# Substitutions in a nanobody directed at bacterial thioredoxin

Target, a bacterial thioredoxin: MSNVGKTDQASFDTDVINSDKPVLVDFWAEWCGPCRTLAPVLDEVAGEVGENAKILKVNVDENGDLAQKYGIRGIPTMIFFKNGEPAKTLVGLQGKDEIKKTLEELA

Starting binder, a 117-residue nanobody (VHH): QLQLVESGGGLVQAGGSLRLSCTASGSADSMGWFRQGPGKEREFVAVIDLYDGRPYYVDSVKGRFTISRDNAKNTLYLQMNSLKSEDTAVYYCAALRDIRGALIFYWGKGTRVTVSS

Predicted complex (target, then binder):
Amino acid sequence: MSNVGKTDQASFDTDVINSDKPVLVDFWAEWCGPCRTLAPVLDEVAGEVGENAKILKVNVDENGDLAQKYGIRGIPTMIFFKNGEPAKTLVGLQGKDEIKKTLEELA
Amino acid sequence: QLQLVESGGGLVQAGGSLRLSCTASGSADSMGWFRQGPGKEREFVAVIDLYDGRPYYVDSVKGRFTISRDNAKNTLYLQMNSLKSEDTAVYYCAALRDIRGALIFYWGKGTRVTVSS
């Protein structure tokens, strides 16, 4: 059972915008090597933060509208949402500790 | 910076074929094709990993389009067969460079493909 969920254009308002807790959204694609390297790191973070935050993925090949709306110029890109608004953006591979710290700062 | 020059677009009847080319001025970790149809957002078509040669396609073009490359010429190709009116778009070559663990997109100017019914 993966601790990281997925979202898309149709579900984004419910999953991210209207969330009452911080949401990390990982913009990724199947063909992206660094994205695949980040995936297990995000699984670990999701397990460790538990109910305090959501971690979701958006596949940019299937959700070009979202990628364009949020100005995605490279992948992976992690956008941290609080109260439905982007609060911080991390581009590229990041370590578990940096991701967790960022989520904790938004709590 | 990295320059991408596309060619091969044009007008073709439905059921026909076109071959797009893209020449890059420098190295990349992946290259691919994206397209933007009338009134639509840019969408993924195909990408090839330049390290292992593995191609990826959007479902709507699988079996009809083939992405390939000629490393000696630093050129990317998209062979488009069995073209449909919904394939009408400006086709953009993209190059992806791994910069500090992110694949950063670099875009060509595009080549227009029009498929007449």

The site surrounded the target's Trp31, Cys32 and Pro34 and took in two neighbouring loops, Arg73 to Pro76 and Gly92 to Leu93. The nanobody's CDR3 loop made backbone hydrogen bonds to both, while its Phe44, Val47 and Tyr56 gathered around target Trp31. Binder Glu41 reached a target helix at Asp65 and Gln68.

Numbering runs sequentially along each chain and follows no antibody scheme. All structures and effects on binding were computed, not measured. Each variant was built on the template, meaning the best design up to that point.

## 1. p.Gly101Ser + p.Phe105Leu

Binder Gly101 made a backbone hydrogen bond with target Leu93. Binder Phe105 made another with target Arg73 and lay against Trp31, Arg73, Gly74 and Ile75. Owing to these substitutions, the complex was predicted to weaken sharply. No reliable pose emerged, and the two effects could not be separated.

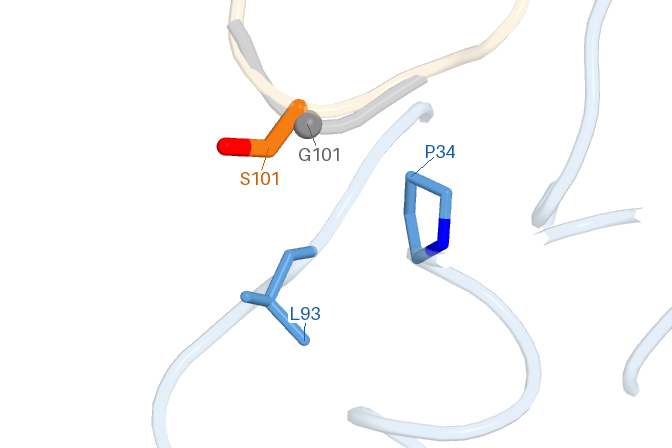
The p.Gly101Ser site near target Pro34 and Leu93, with the old residue gray, the new one orange and the target's residues blue. Only one of the repeated predictions is pictured each time, with dashes for its possible hydrogen bonds; the text counts only contacts that most of the models share.

## 2. p.Gly101Val

Here Gly101, the backbone partner of target Leu93, was changed alone. With valine, the binder likely ranked below the template.

Val101 touched target Gly74 and the pose shifted, passing the Leu93 bond to binder Arg100. Binder Asp98 and Ala102 gained contacts with target Pro34 and Trp31, respectively, but Glu41, Phe44 and Tyr56 lost theirs with target Gln68, Asp61 and Trp31. A branched side chain may not have suited the original loop shape.

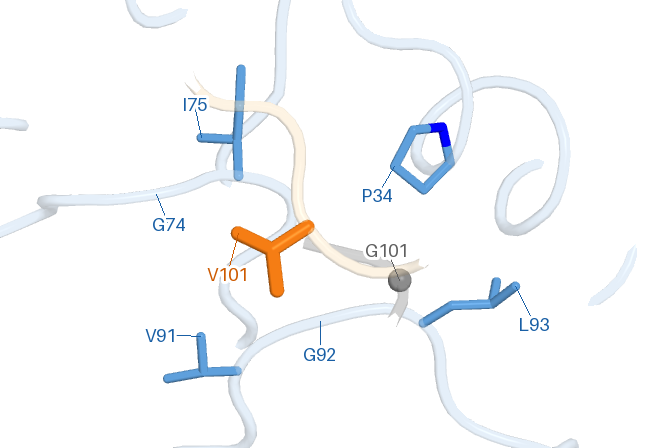
The p.Gly101Val site among target Pro34, Gly74, Ile75 and Val91 to Leu93.

## 3. p.Tyr56Leu + p.Phe105His

Both original rings rested on target Trp31, and Phe105 also covered the target's Arg73 to Ile75. In this variant, the modelled interaction was greatly weakened. The binder could not be placed with confidence, perhaps because Trp31 had lost hydrophobic cover from two neighbours at once.

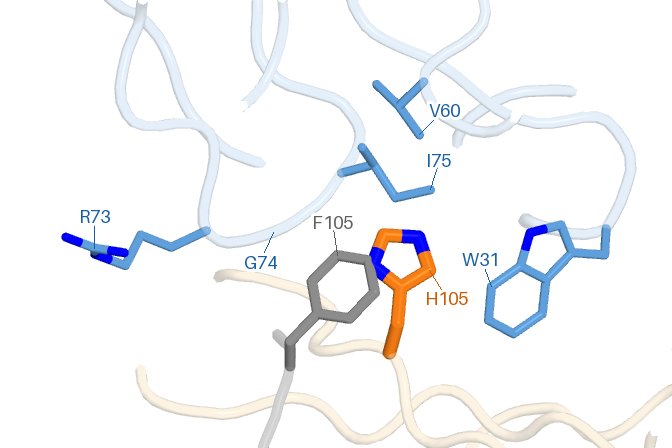
The p.Phe105His site with target Trp31, Val60 and Arg73 to Ile75.

## 4. p.Leu103Phe + p.Phe105Gln

Binder Leu103 sat against target Trp31, Cys32 and Pro34 and shared a backbone hydrogen bond with Ile75, while binder Phe105 lay along target Arg73 to Ile75. The prediction for the pair was severely impaired binding, with no dependable pose. Crowding at 103 or a polar amide at 105 could each have been responsible.

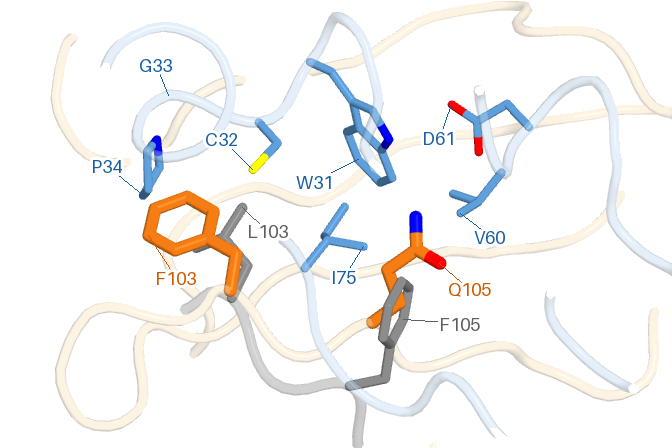
The p.Leu103Phe + p.Phe105Gln sites with target Trp31 to Pro34, Val60, Asp61 and Ile75.

## 5. p.Ala102Val

Binder Ala102 only grazed target Ile75, Pro76, Val91 and Gly92. Valine made the computed complex much weaker. It pressed against target Gly74, Ile75, Val91 and Gly92, but binder Phe105 lost its backbone bond to target Arg73. The extra bulk probably pushed CDR3 out of register, a cost the added packing did not repay.

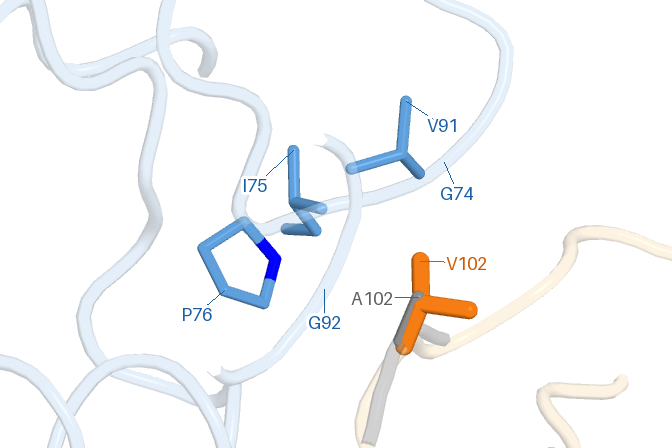
The p.Ala102Val site facing target Gly74 to Pro76, Val91 and Gly92.

## 6. p.Asp98Phe + p.Ala102Ser

Binder Asp98 lightly touched target Pro34, and Ala102 skimmed the target around Pro76 and Val91. With both replaced, the binder was expected to rank far below the template. No convincing pose was found. Burying a serine hydroxyl could have been costly, but the new phenylalanine might equally have disturbed the loop.

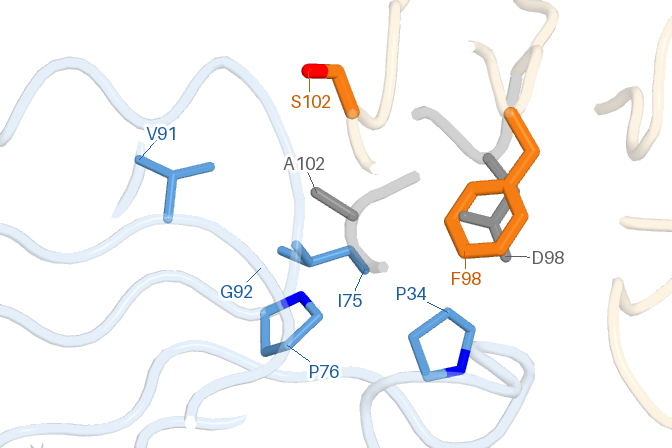
The p.Asp98Phe + p.Ala102Ser variant laid onto the template's pose, beside target Pro34, Ile75, Pro76, Val91 and Gly92.

## 7. p.Ala102Arg

Arginine replaced the small side chain near target Ile75, Pro76, Val91 and Gly92. In this variant, the predicted interaction was drastically weakened, and the binder had no settled placement. Taken with valine, this suggested that the largely nonpolar spot left little room beyond a methyl group.

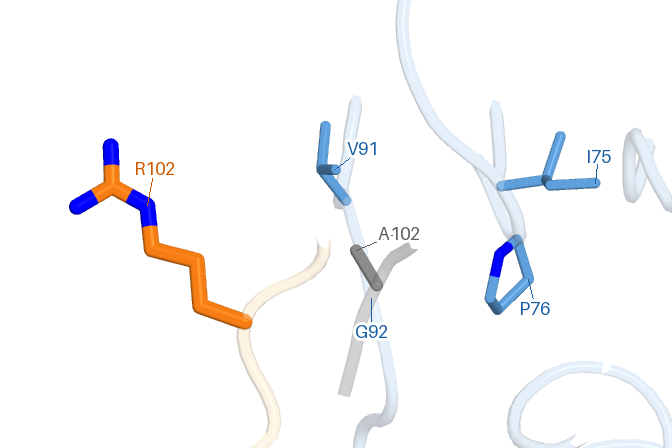
The p.Ala102Arg variant laid onto the template's pose, beside target Ile75, Pro76, Val91 and Gly92.

## 8. p.Gly101Leu

Binder Gly101 held target Leu93 through the backbone alone. For leucine, the calculation returned impaired binding. Leu101 kept that bond and added packing against Leu93, while binder Glu41 lost its hydrogen bond to target Gln68. Since valine also fared worse, the loop may have depended on glycine's backbone freedom.

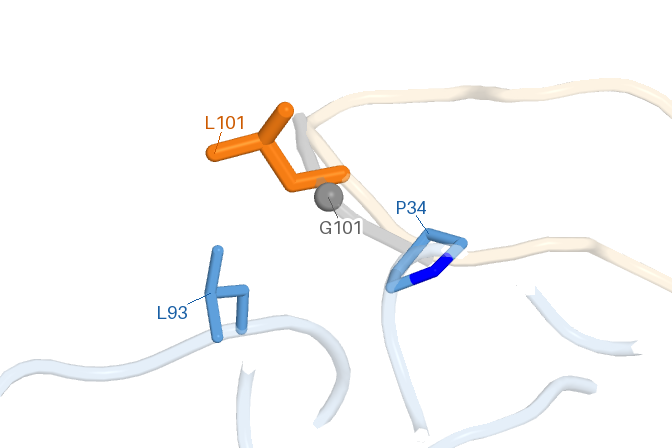
The p.Gly101Leu site with target Pro34 and Leu93.

## 9. p.Leu96Val

Binder Leu96, early in CDR3, leaned on target Trp31. Owing to the change to valine, the modelled complex weakened greatly. No trustworthy pose remained, possibly because the shorter side chain could not reach the tryptophan's indole ring.

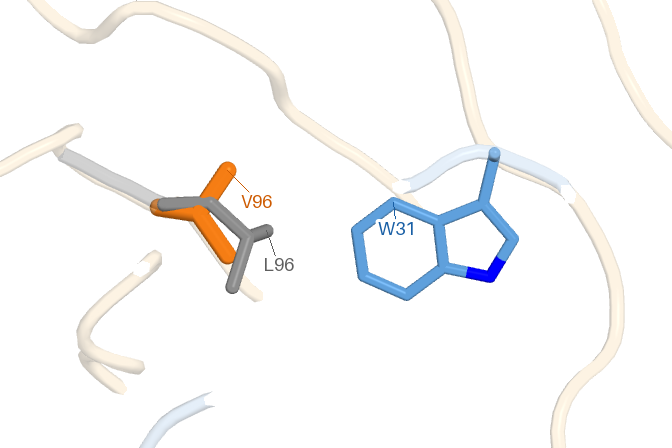
The p.Leu96Val site beside target Trp31.

## 10. p.Arg100Gly

Binder Arg100 made only glancing contact with target Gly92 and Leu93. With glycine, the binder likely ranked above the template, and this variant took over that role.

Gly100 stayed just as peripheral, and the bond from binder Glu41 to target Gln68 disappeared, so the contacts did not explain the gain. Glycine may have eased the turn in CDR3.

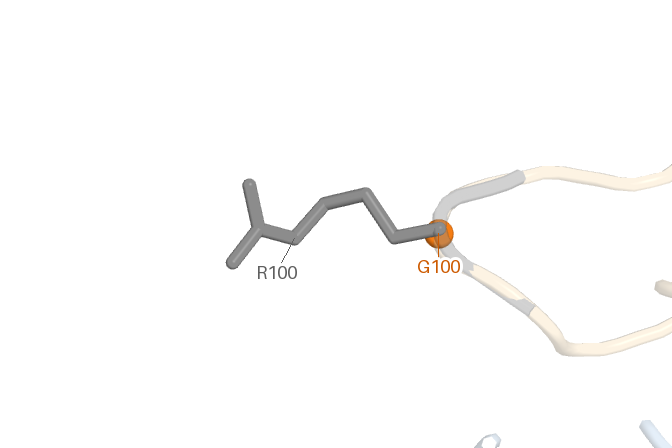
The p.Arg100Gly site, with no target residue near enough to be drawn.

## 11. p.Leu103Gln + p.Ile104Asn

Binder Leu103 covered target Trp31, Cys32 and Pro34, whereas Ile104 merely brushed target Arg73 and Gly74. In the double variant, the computed interaction was much weaker and no pose was reliable. A polar amide on the hydrophobic patch beneath 103 was a plausible cause, though neither substitution was tried alone.

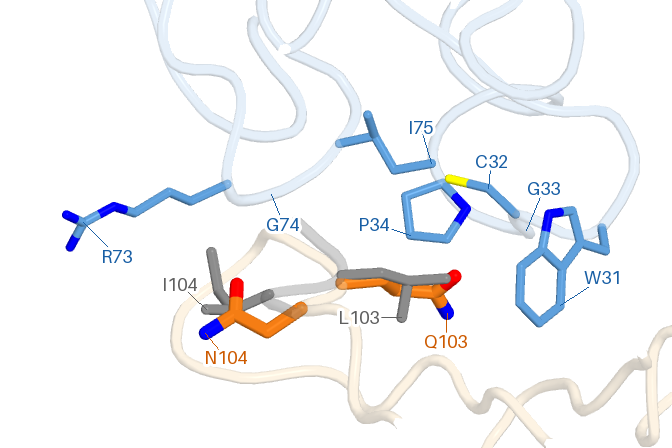
The p.Leu103Gln + p.Ile104Asn sites with target Trp31 to Pro34 and Arg73 to Ile75.

## 12. p.Pro55Thr + p.Leu96Phe

Binder Pro55 had no consistent target contact, and Leu96 touched target Trp31. The prediction was improved binding, so both substitutions entered the template.

Phe96 still met Trp31, while Thr55 made no lasting contact. Binder Phe105 exchanged its contact with target Trp31 for one with Ile72. A broader aromatic face against the indole could explain the gain, but removing the proline may also have mattered.

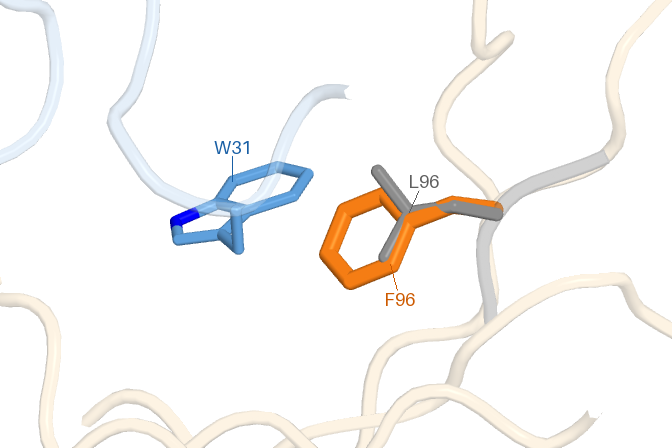
The p.Leu96Phe site beside target Trp31.

## 13. p.Phe105Tyr

Binder Phe105 now lay along target Ile72 to Ile75, with its backbone bonded to Arg73. Owing to the added hydroxyl, the complex was predicted to weaken. Tyr105 kept everything except the Ile72 contact, suggesting that this nonpolar corner preferred an unsubstituted ring tip.

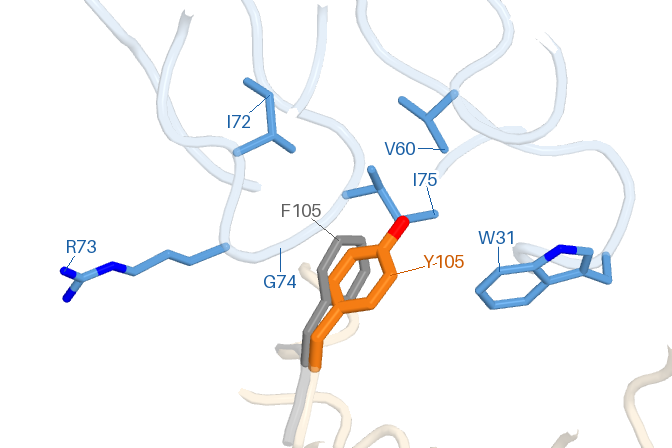
The p.Phe105Tyr site with target Trp31, Val60 and Ile72 to Ile75.

## 14. p.Ser30Leu

Binder Ser30, in the CDR1 region, had no steady partner on the target. With leucine, the binder was expected to outrank the template, and the substitution was carried forward. Leu30 reached target Trp31, probably extending the hydrophobic enclosure of the indole where serine had been too short and polar.

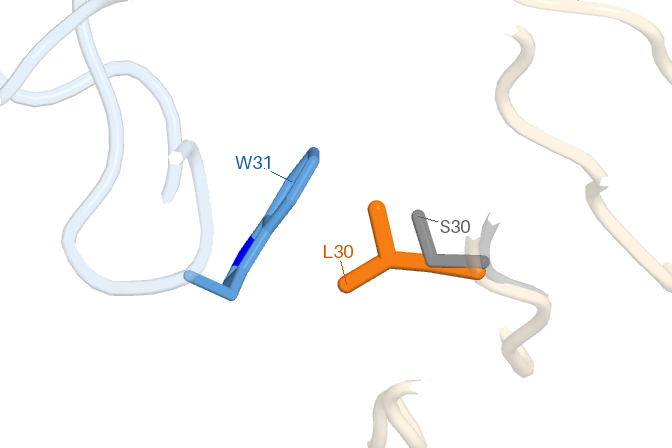
The p.Ser30Leu site beside target Trp31.

## 15. p.Gly101Trp + p.Phe105Trp

Binder Gly101 bonded to target Leu93, and Phe105 bonded to target Arg73 while covering Ile72 to Ile75. In this variant, the modelled interaction was heavily weakened.

Both backbone bonds survived, and Trp105 kept the old contacts. Trp101 spread over target Val91 to Leu93, and binder Asp98 gained contact with target Pro34. These contacts did not account for the loss, though the large rings may have strained the loop.

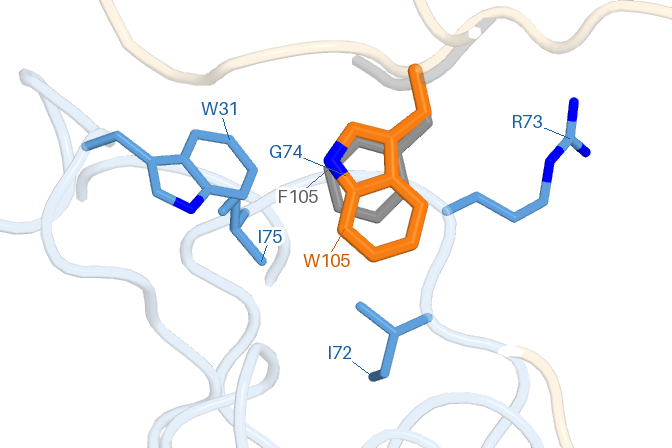
The p.Phe105Trp site with target Trp31 and Ile72 to Ile75.

## 16. p.Phe105Leu

This time the ring covering target Ile72 to Ile75 became leucine with no accompanying change. The calculation indicated strongly impaired binding. Leu105 kept the backbone bond to target Arg73 but lost the packing, so hydrophobicity without the ring's reach and flat shape was apparently insufficient.

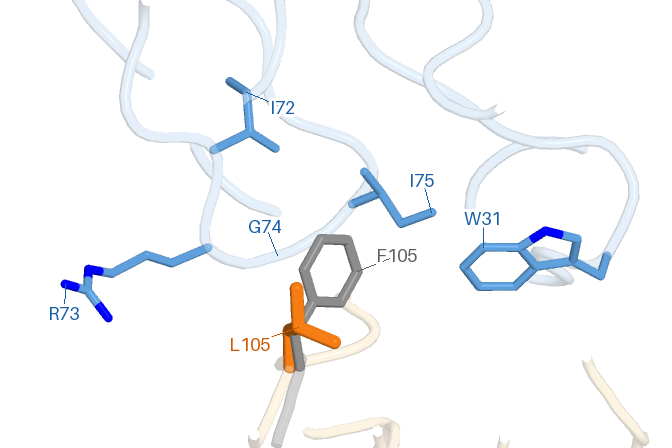
The p.Phe105Leu site with target Trp31 and Ile72 to Ile75.

## 17. p.Phe96Tyr

Binder Phe96 rested against target Trp31. Tyrosine left the predicted complex far weaker. Tyr96 still touched Trp31, so the contacts offered no explanation. Its hydroxyl may have been buried without a hydrogen-bonding partner.

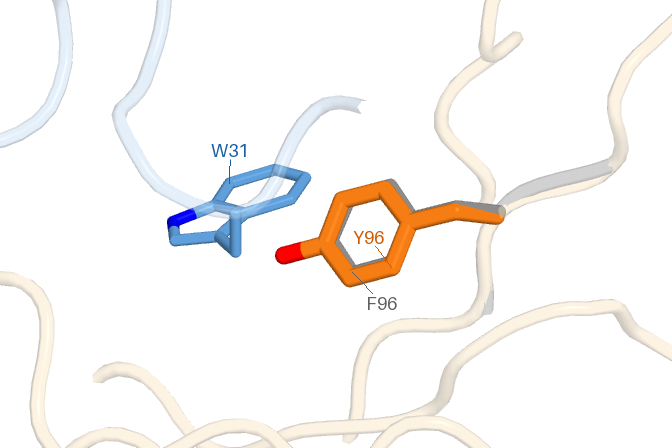
The p.Phe96Tyr site beside target Trp31.

## The best design and what this target wants

Variant 14 was the best overall. It carried p.Ser30Leu + p.Pro55Thr + p.Leu96Phe + p.Arg100Gly, had a confidently modelled interface, and was predicted to bind far better than the start.

Final sequence: QLQLVESGGGLVQAGGSLRLSCTASGSADLMGWFRQGPGKEREFVAVIDLYDGRTYYVDSVKGRFTISRDNAKNTLYLQMNSLKSEDTAVYYCAAFRDIGGALIFYWGKGTRVTVSS

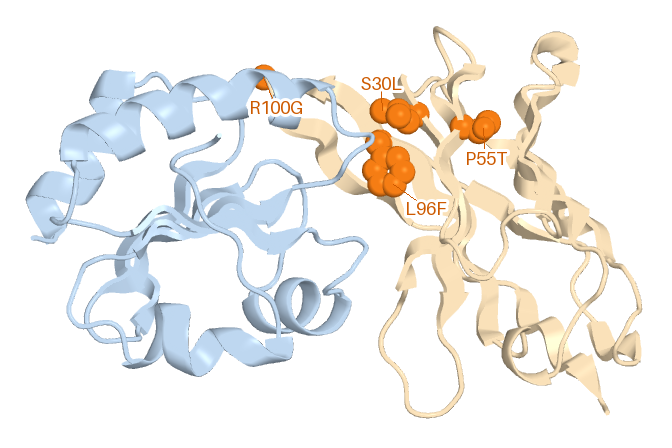
The whole final complex, with the target pale blue, the binder pale orange and the side chains that differ from the start as orange spheres.

The predictions favored a hydrophobic enclosure around target Trp31, formed by binder Leu30, Phe44, Val47, Tyr56, Phe96 and Leu103. At binder position 96, phenylalanine (introduced together with Thr55) did best, whereas shortening the side chain or adding a hydroxyl was costly.

They also favored a CDR3 held by backbone hydrogen bonds from binder 101, 103 and 105 to target Leu93, Ile75 and Arg73. That loop did best with glycines at 100 and 101, alanine at 102 and phenylalanine at 105. Leucine was the safest choice at 103, although its replacements were only tried in pairs.

The changes to avoid were added bulk at binder 101 or 102 and a smaller or hydroxyl-tipped side chain at 96 or 105. Extra contacts were no guarantee of better predicted binding, as several variants gained them and still ranked lower.